Side-chain swaps in a nanobody against a bacterial cupin

The target was a cupin from Pseudomonadota, a member of a family known for its small β-barrel fold. The binding site lay across several strands and adjoining loops, with a short helical stretch at one edge.

Target sequence: MAQPKARPVDALLRRSDIDGLEPVRHVHQHNANAIRLTRSLSNLTGLETLGVHLVTLTQGHFSTEYHRHHEDEEFIYILSGCGLARIGEHQHDVAPGDFMGFNTRSEAHSLYNPNPEDLIYLMGGTRCAIDICDYPDLDLRQFRVHGDRTAVQRKYLTGANPLTDRADPIPEFEQKPNE

Starting nanobody (VHH): EVQLQASGGGLVQAGGSLRLSCAASGRILWTNLIAWFRQAPGKEREFVTAILWGFGVTSYTDSVKGRFTISRDNAKNTVYLEMNSLKPEDTAVYYCATLRLSGPPDPRNPDSYDYWGQGTQVTVSS

Predicted structure:
């Protein structure tokens, strides 16, 4: 049976309503130790272009495989507990009140809870129609296009720069209007 | 593909100290767990300690807690085991091993580990 949907006019979820939700257990497709207990706030309030979730990470679990997005932006705001963030080549302790924002040029990232206390955070991001997600530790690029997910090892991808003996690169100064 | 090489074993009197090294070659990921196991004659290989490579999170079996310290040196791609207050019961062949913590791991079960170094003998005399 499908879960009940949020009422069409309700923009407000009360803390007591959220606390009463049964969290959904998500295991990441590329990391079986990346296990999130997730309460979707965006689905219950009818948000379409933003995903917003209340997430619990129990001891010993990663939030995701180490990854970056080329189109979607993400944020994480720590609500309770403490954990470890990998952002590129650096480790950071994170604690309640800390905020992480990842734009389309940000380094890859993941979160890990080594502590017995649950790490609880609000996470959100955009839901672009097309996105590319790189998993650098796996040398894997994943494409999401119209609900279809495909992946390829990066060694099978041809970069523009290996073509310098045949064609010039696209000029760096060409930018989208809203940048 | 990771290759491991354990070294630093030897003969030491009870109460003494030794430092073991586990040098890794190949690509070590942040999610690699590097562990020390030991095997005494006639016994099964048992877990001693482990370190999660990227974050440096450690764990120890109870019998070595407070006496042994595991650490890592990123620049040398090496894990160390400092063994203090050694007892005759610590006599064993010591092995280092690694697994990728991105699967369903049992970090204390030797069958969970993908790559093993050759052992180094530690002998603690009375």
């Amino acid at each position: 049976m499908a879960q009940p949907k949020a009422r069409p006019v309700d923009a407000l979820l009360r803390r007591s309503d959220i606390d009463g939700l049964e969290p959904v257990r998500h295991v990441h497709q590329h990391n079986a130790n990346a296990i999130r207990l997730t309460r979707s706030l965006s689905n219950l309030t009818g948000l379409e272009t933003l995903g917003v979730h209340l997430v619990t990470l129990t001891q010993g679990h990663f939030s995701t495989e180490y990854h970056r997005h080329h189109e979607d932006e993400e944020f994480i705001y720590i609500l309770s507990g403490c954990g470890l963030a990998r952002i590129g080549e650096h480790q950071h302790d994170v604690a309640p009140g800390d905020f992480m924002g990842f734009n389309t040029r940000s380094e890859a990232h993941s979160l890990y809870n080594p502590n017995p206390e649950d790490l609880i955070y609000l996470m959100g991001g955009t839901r672009c129609a097309i996105d590319i997600c790189d998993y650098p530790d796996l040398d894997l690029r994943q494409f999401r296009v119209h609900g279809d997910r495909t992946a390829v090892q990066r060694k099978y991808l041809t970069g523009a720069n290996p073509l310098t003996d045949r064609a010039d690169p696209i000029p760096e100064f060409e930018q989208k209007p809203n940048e | 593909e990771v290759q491991l090489q354990a070294s630093g074993g030897g003969l030491v009197q009870a109460g003494g100290s030794l430092r073991l090294s586990c040098a890794a070659s190949g690509r070590i990921l942040w999610t690699n767990l590097i562990a020390w196991f030991r095997q005494a004659p006639g016994k099964e290989r048992e877990f001693v300690t482990a370190i999660l490579w990227g974050f440096g999170v450690t764990s120890y079996t109870d019998s070595v807690k407070g006496r042994f310290t595991i650490s890592r040196d990123n620049a040398k791609n090496t894990v160390y085991l400092e063994m203090n207050s050694l007892k005759p019961e610590d006599t064993a062949v010591y092995y280092c091993a690694t697994l990728r913590l991105s699967g369903p791991p049992d970090p204390r079960n030797p069958d969970s580990y993908d790559y093993w170094g050759q052992g180094t003998q530690v002998t603690v005399s009375s």

Residues are numbered sequentially along each chain, not by an antibody scheme. All structures and binding effects here were computed rather than measured, so however reasonable they look, they remain predictions.

At the start, the nanobody's CDR1 reached the target around D137, R86 and F62. CDR2 lay against the strands bearing L84 and Y112, and CDR3 met E65 and the loop around N33. Each step changed the current lead, the best design up to that point, and was judged against it.

Step 1 combined R27→P in CDR1 with R100→G in CDR3 and scored below the starting design. R27 had formed a salt bridge with target D139, hydrogen-bonded to the P136 backbone and rested against D137, while R100 had paired with target E65. Neither replacement kept a lasting contact, and the nanobody shifted on the target. Removing positive charges from beside acidic residues was a plausible cost, though the swaps could not be judged separately.

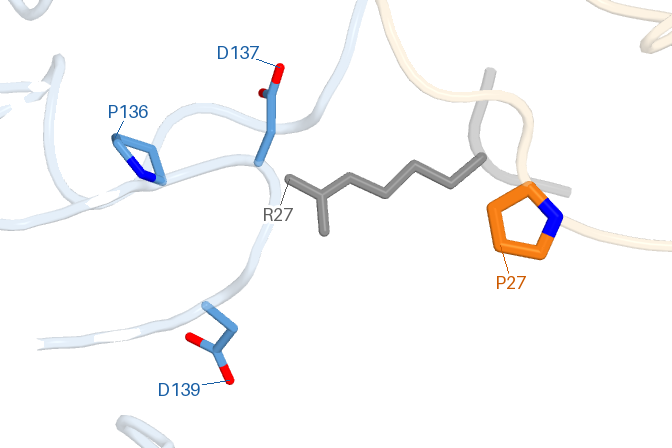
R27→P beside target P136, D137 and D139, with the old side chain gray, the new one orange and target residues blue. Only one of the repeated predictions is pictured each time, with dashes for its possible hydrogen bonds; the discussion ignores those that don't recur across predictions.

Step 2 made L99→G and G103→D in CDR3, and computed binding went up. Position 99 had no stable contact before or after. G103 had only grazed target A32 and N33, whereas D103 formed a salt bridge with R25, hydrogen-bonded to H61 and lay against I35. Nanobody F55 also reached target F62, and L101 reached Y112. A carboxylate suited the nearby arginine and histidine, but the new glycine may also have helped by letting the loop adjust. This variant became the current lead.

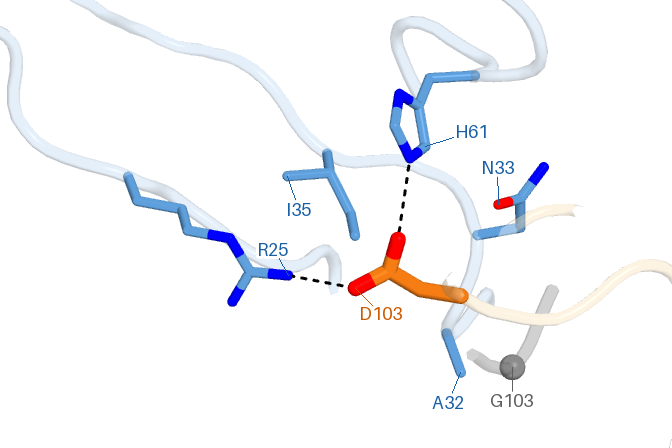
G103→D with target R25, A32, N33, I35 and H61, the old binder laid onto the new pose.

In step 3, F55→M in CDR2 together with R100→P was predicted to be severely damaging. No reliable binding arrangement emerged. In the current lead, F55 sat among target F62, L84, A85, R86, Q91 and Y112, and R100 paired with E65. Methionine is hydrophobic but lacks a flat ring, and proline both removes the charge and constrains the backbone, so either could have been responsible.

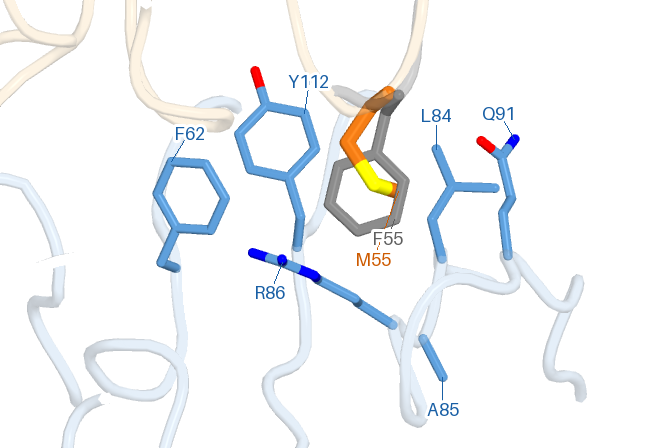
F55→M with target F62, L84, A85, R86, Q91 and Y112, the variant laid onto the earlier design's pose.

Step 4 tried D103→L alone, and computed binding fell sharply. The aspartate's links to target R25, H61 and I35 gave way to contact with N33, including a backbone hydrogen bond. Elsewhere in CDR3, R100 lost target E65, L101 lost Y112 and P105 lost G60. Leucine could not replace the polar interactions and appeared to unsettle the rest of the loop.

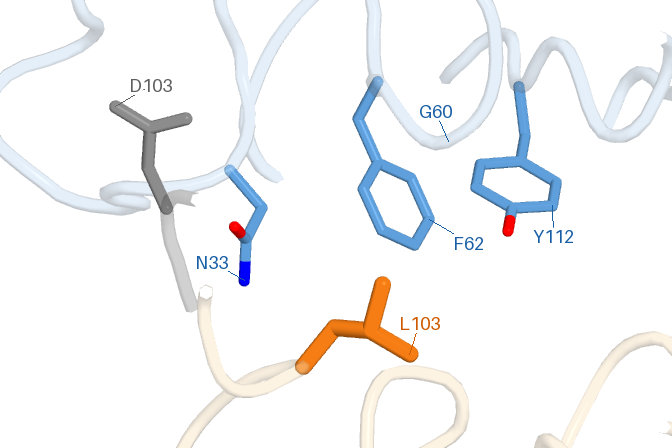
D103→L with target N33, G60, F62 and Y112, the old binder laid onto the new pose.

The CDR3 swap L101→E, step 5, was expected to hurt. Leucine had nestled against target N33 and Y112, while glutamate only brushed those residues and G60. A charged group is costly to shield from water without a partner, which probably made it a poor fit beside the tyrosine ring.

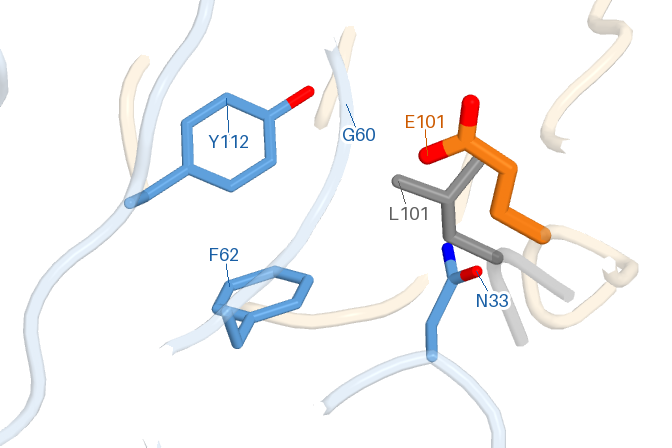
L101→E near target N33, G60, F62 and Y112.

Step 6, F55→T, scored far below the current lead. The variant could not be placed on the target with confidence. Because this swap came alone, it pointed directly to position 55: a short, partly polar threonine presumably could not cover the patch that phenylalanine had spanned between target F62, L84, R86 and Y112.

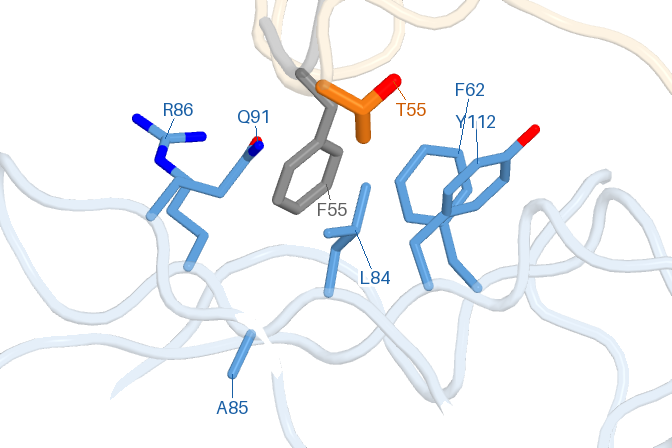
F55→T among target F62, L84, A85, R86, Q91 and Y112.

Step 7 paired L33→P in CDR1 with L101→R and was predicted to destabilize the complex greatly. Again, no dependable pose was found. Nanobody L33 had made no regular target contact, but proline there might have distorted the end of CDR1. Arginine put a long, charged side chain where L101 had met target N33 and Y112. That echoed the glutamate result, although the proline left the cause uncertain.

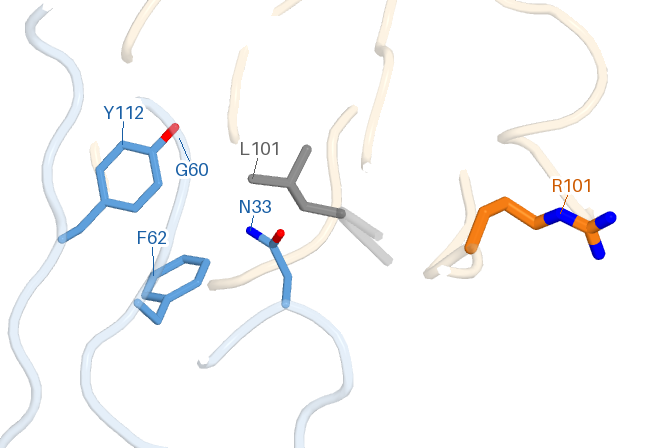
L101→R with target N33, G60, F62 and Y112, the variant laid onto the earlier design's pose.

With L29→S and W30→M in CDR1, step 8, computed binding dropped steeply. Serine gave up the leucine's contact with target D137. W30 had lain against target R86 and E89, but methionine settled instead by F62, E65, Y66 and S110. The salt bridges from nanobody R27 to D137 and from R100 to E65 also disappeared. The bulkier original pair may have held CDR1 in place, and the new contacts did not compensate.

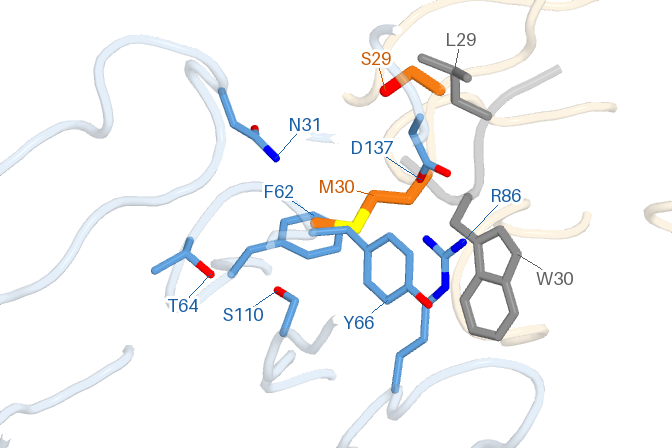
L29→S and W30→M with target N31, F62, T64, Y66, R86, S110 and D137.

Step 9, S102→G in CDR3, was predicted to be tolerated, scoring about level with the current lead. Both residues made only glancing contact with target N33, so the serine side chain seemed to contribute little. The swap was not carried forward.

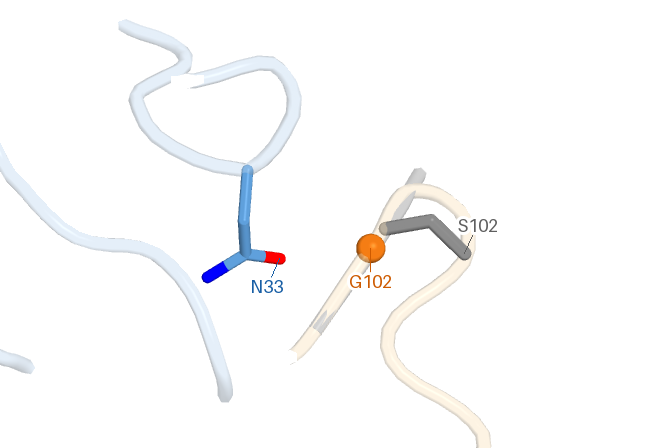
S102→G next to target N33.

Step 10 brought L29→M and R100→K, a pair expected to hurt considerably. Methionine still touched target D137, but lysine did not keep the salt bridge to E65. Nanobody R27 also lost a hydrogen bond to the D137 backbone, and L101 traded target Y112 for F62. Arginine's longer reach and broad guanidinium group may have mattered beyond charge alone, though a cost from the methionine could not be excluded.

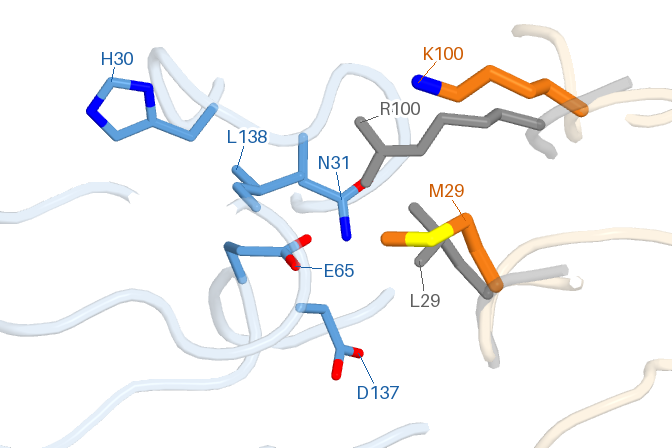
L29→M and R100→K with target H30, N31, E65, D137 and L138.

D103→H, in step 11, scored below the current lead. Histidine merely skimmed target A32 and N33, leaving behind the aspartate's contacts with R25, I35 and H61. A new salt bridge from nanobody R27 to target D139 did not make up the difference. Like leucine, histidine is larger than aspartate and lacks its negative charge, and either property could have explained the decline.

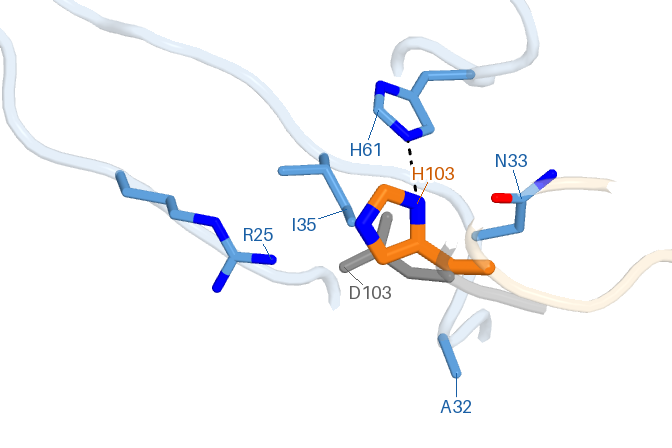
D103→H near target R25, A32, N33, I35 and H61.

Step 12 made the CDR1 swap T31→S, which was predicted to be advantageous. Serine touched target F62 just as threonine had, and over in CDR3 the backbone of S102 gained a hydrogen bond to target N33. Dropping a methyl group may have let the loops settle more closely, but the contacts at position 31 did not themselves explain the gain. This became the current lead.

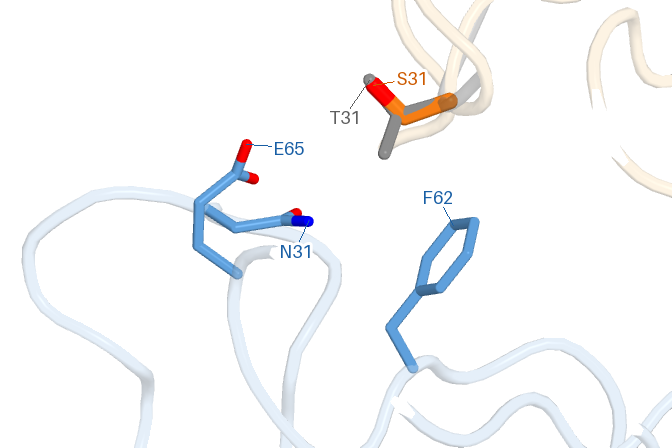
T31→S beside target N31, F62 and E65.

In step 13, W30→Y with D103→L scored far below the new lead. Tyrosine preserved the contact with target R86 and added a hydrogen bond to Q91. Leucine again abandoned target R25, I35 and H61 for N33, and nanobody S102 lost its backbone hydrogen bond. Since D103→L had already fared badly alone, it was the likelier cause, leaving the value of tyrosine unresolved.

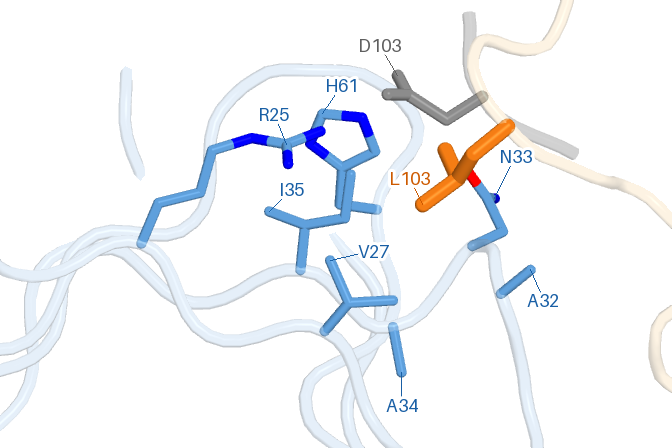
D103→L with target R25, V27, A32, N33, A34, I35 and H61.

Step 14 combined R27→Q in CDR1 with P104→S in CDR3 and was predicted to stabilize the complex. Glutamine replaced the arginine's salt bridge to target D137 with a hydrogen bond to that residue's backbone. Position 104 stayed clear of the target. Nanobody L52 and L101 both gained contact with target F62, yet D103 lost R25, I35 and H61. Removing the proline may have freed CDR3 to favor the aromatic patch, but neither swap was tested alone. Both were carried into the current lead.

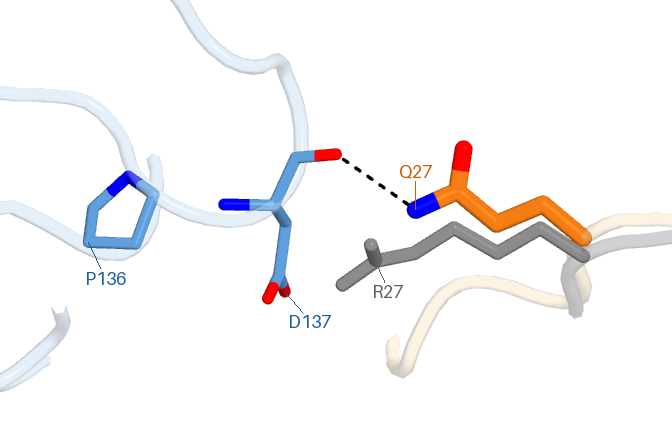
R27→Q beside target P136 and D137.

Step 15, F55→Q, was expected to hurt badly. It yielded no trustworthy model of the complex. Glutamine is longer than threonine, but its flexible, polar side chain was apparently no better a substitute for a ring lying among target F62, L84, R86 and Y112.

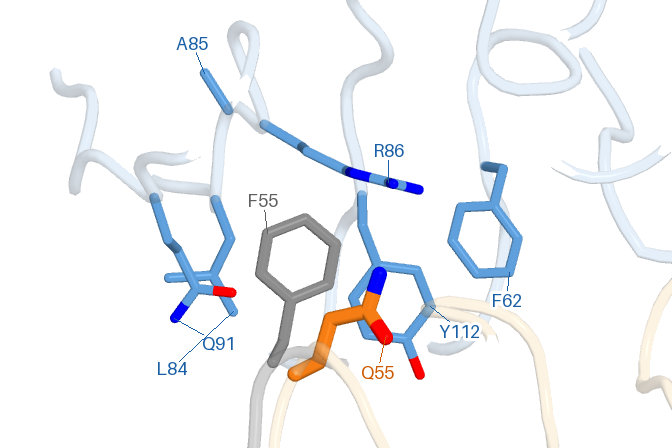
F55→Q among target F62, L84, A85, R86, Q91 and Y112.

Step 16 made G54→Y in CDR2, and computed binding went down markedly. Glycine had only lightly met target Q91, and with tyrosine no convincing pose remained. There may have been no room for a ring, or the turn presenting nanobody F55 may have needed glycine's backbone freedom.

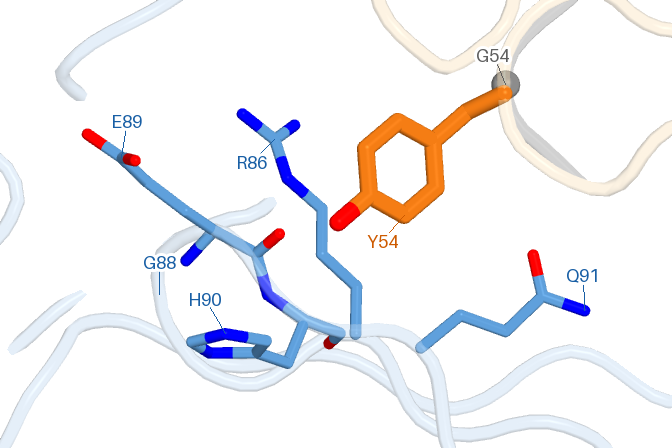
G54→Y near target R86, G88, E89, H90 and Q91.

The best design overall was the one from step 14, carrying R27→Q, T31→S, L99→G, G103→D and P104→S. It scored far above the starting nanobody, and its interface was predicted with confidence.

Final sequence: EVQLQASGGGLVQAGGSLRLSCAASGQILWSNLIAWFRQAPGKEREFVTAILWGFGVTSYTDSVKGRFTISRDNAKNTVYLEMNSLKPEDTAVYYCATGRLSDSPDPRNPDSYDYWGQGTQVTVSS

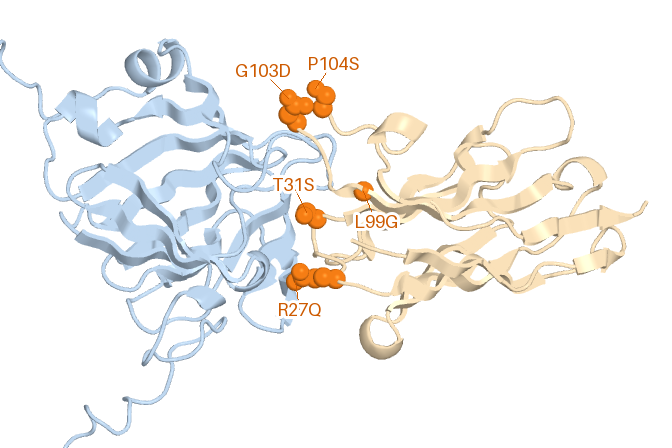
The whole final complex, with the target pale blue, the binder pale orange and side chains that differ from the start as orange spheres.

Taken together, the predictions favored a binder built around the target patch of F62, L84, R86 and Y112. Nanobody F55 covered it, flanked by L52 and L101, with V57 against target P114. Position 55 appeared to need its aromatic ring and position 101 a hydrophobic side chain. In CDR1, the favored arrangement had a large aromatic at 30 against target R86, leucine at 29 against D137 and a small serine at 31 by F62.

Around that patch, the predictions favored arginine at nanobody position 100 for target E65, although every replacement there came with another swap. Neutral glutamine served at 27 by bonding to the target backbone, and S102 reached target N33 through its own backbone. Aspartate outscored leucine and histidine at 103, but its contacts were absent from the best design, so the salt bridge to target R25 did not appear essential. The changes to avoid, on these predictions, were a small or polar residue at 55, bulk at 54, charge at 101 and leucine or histidine at 103.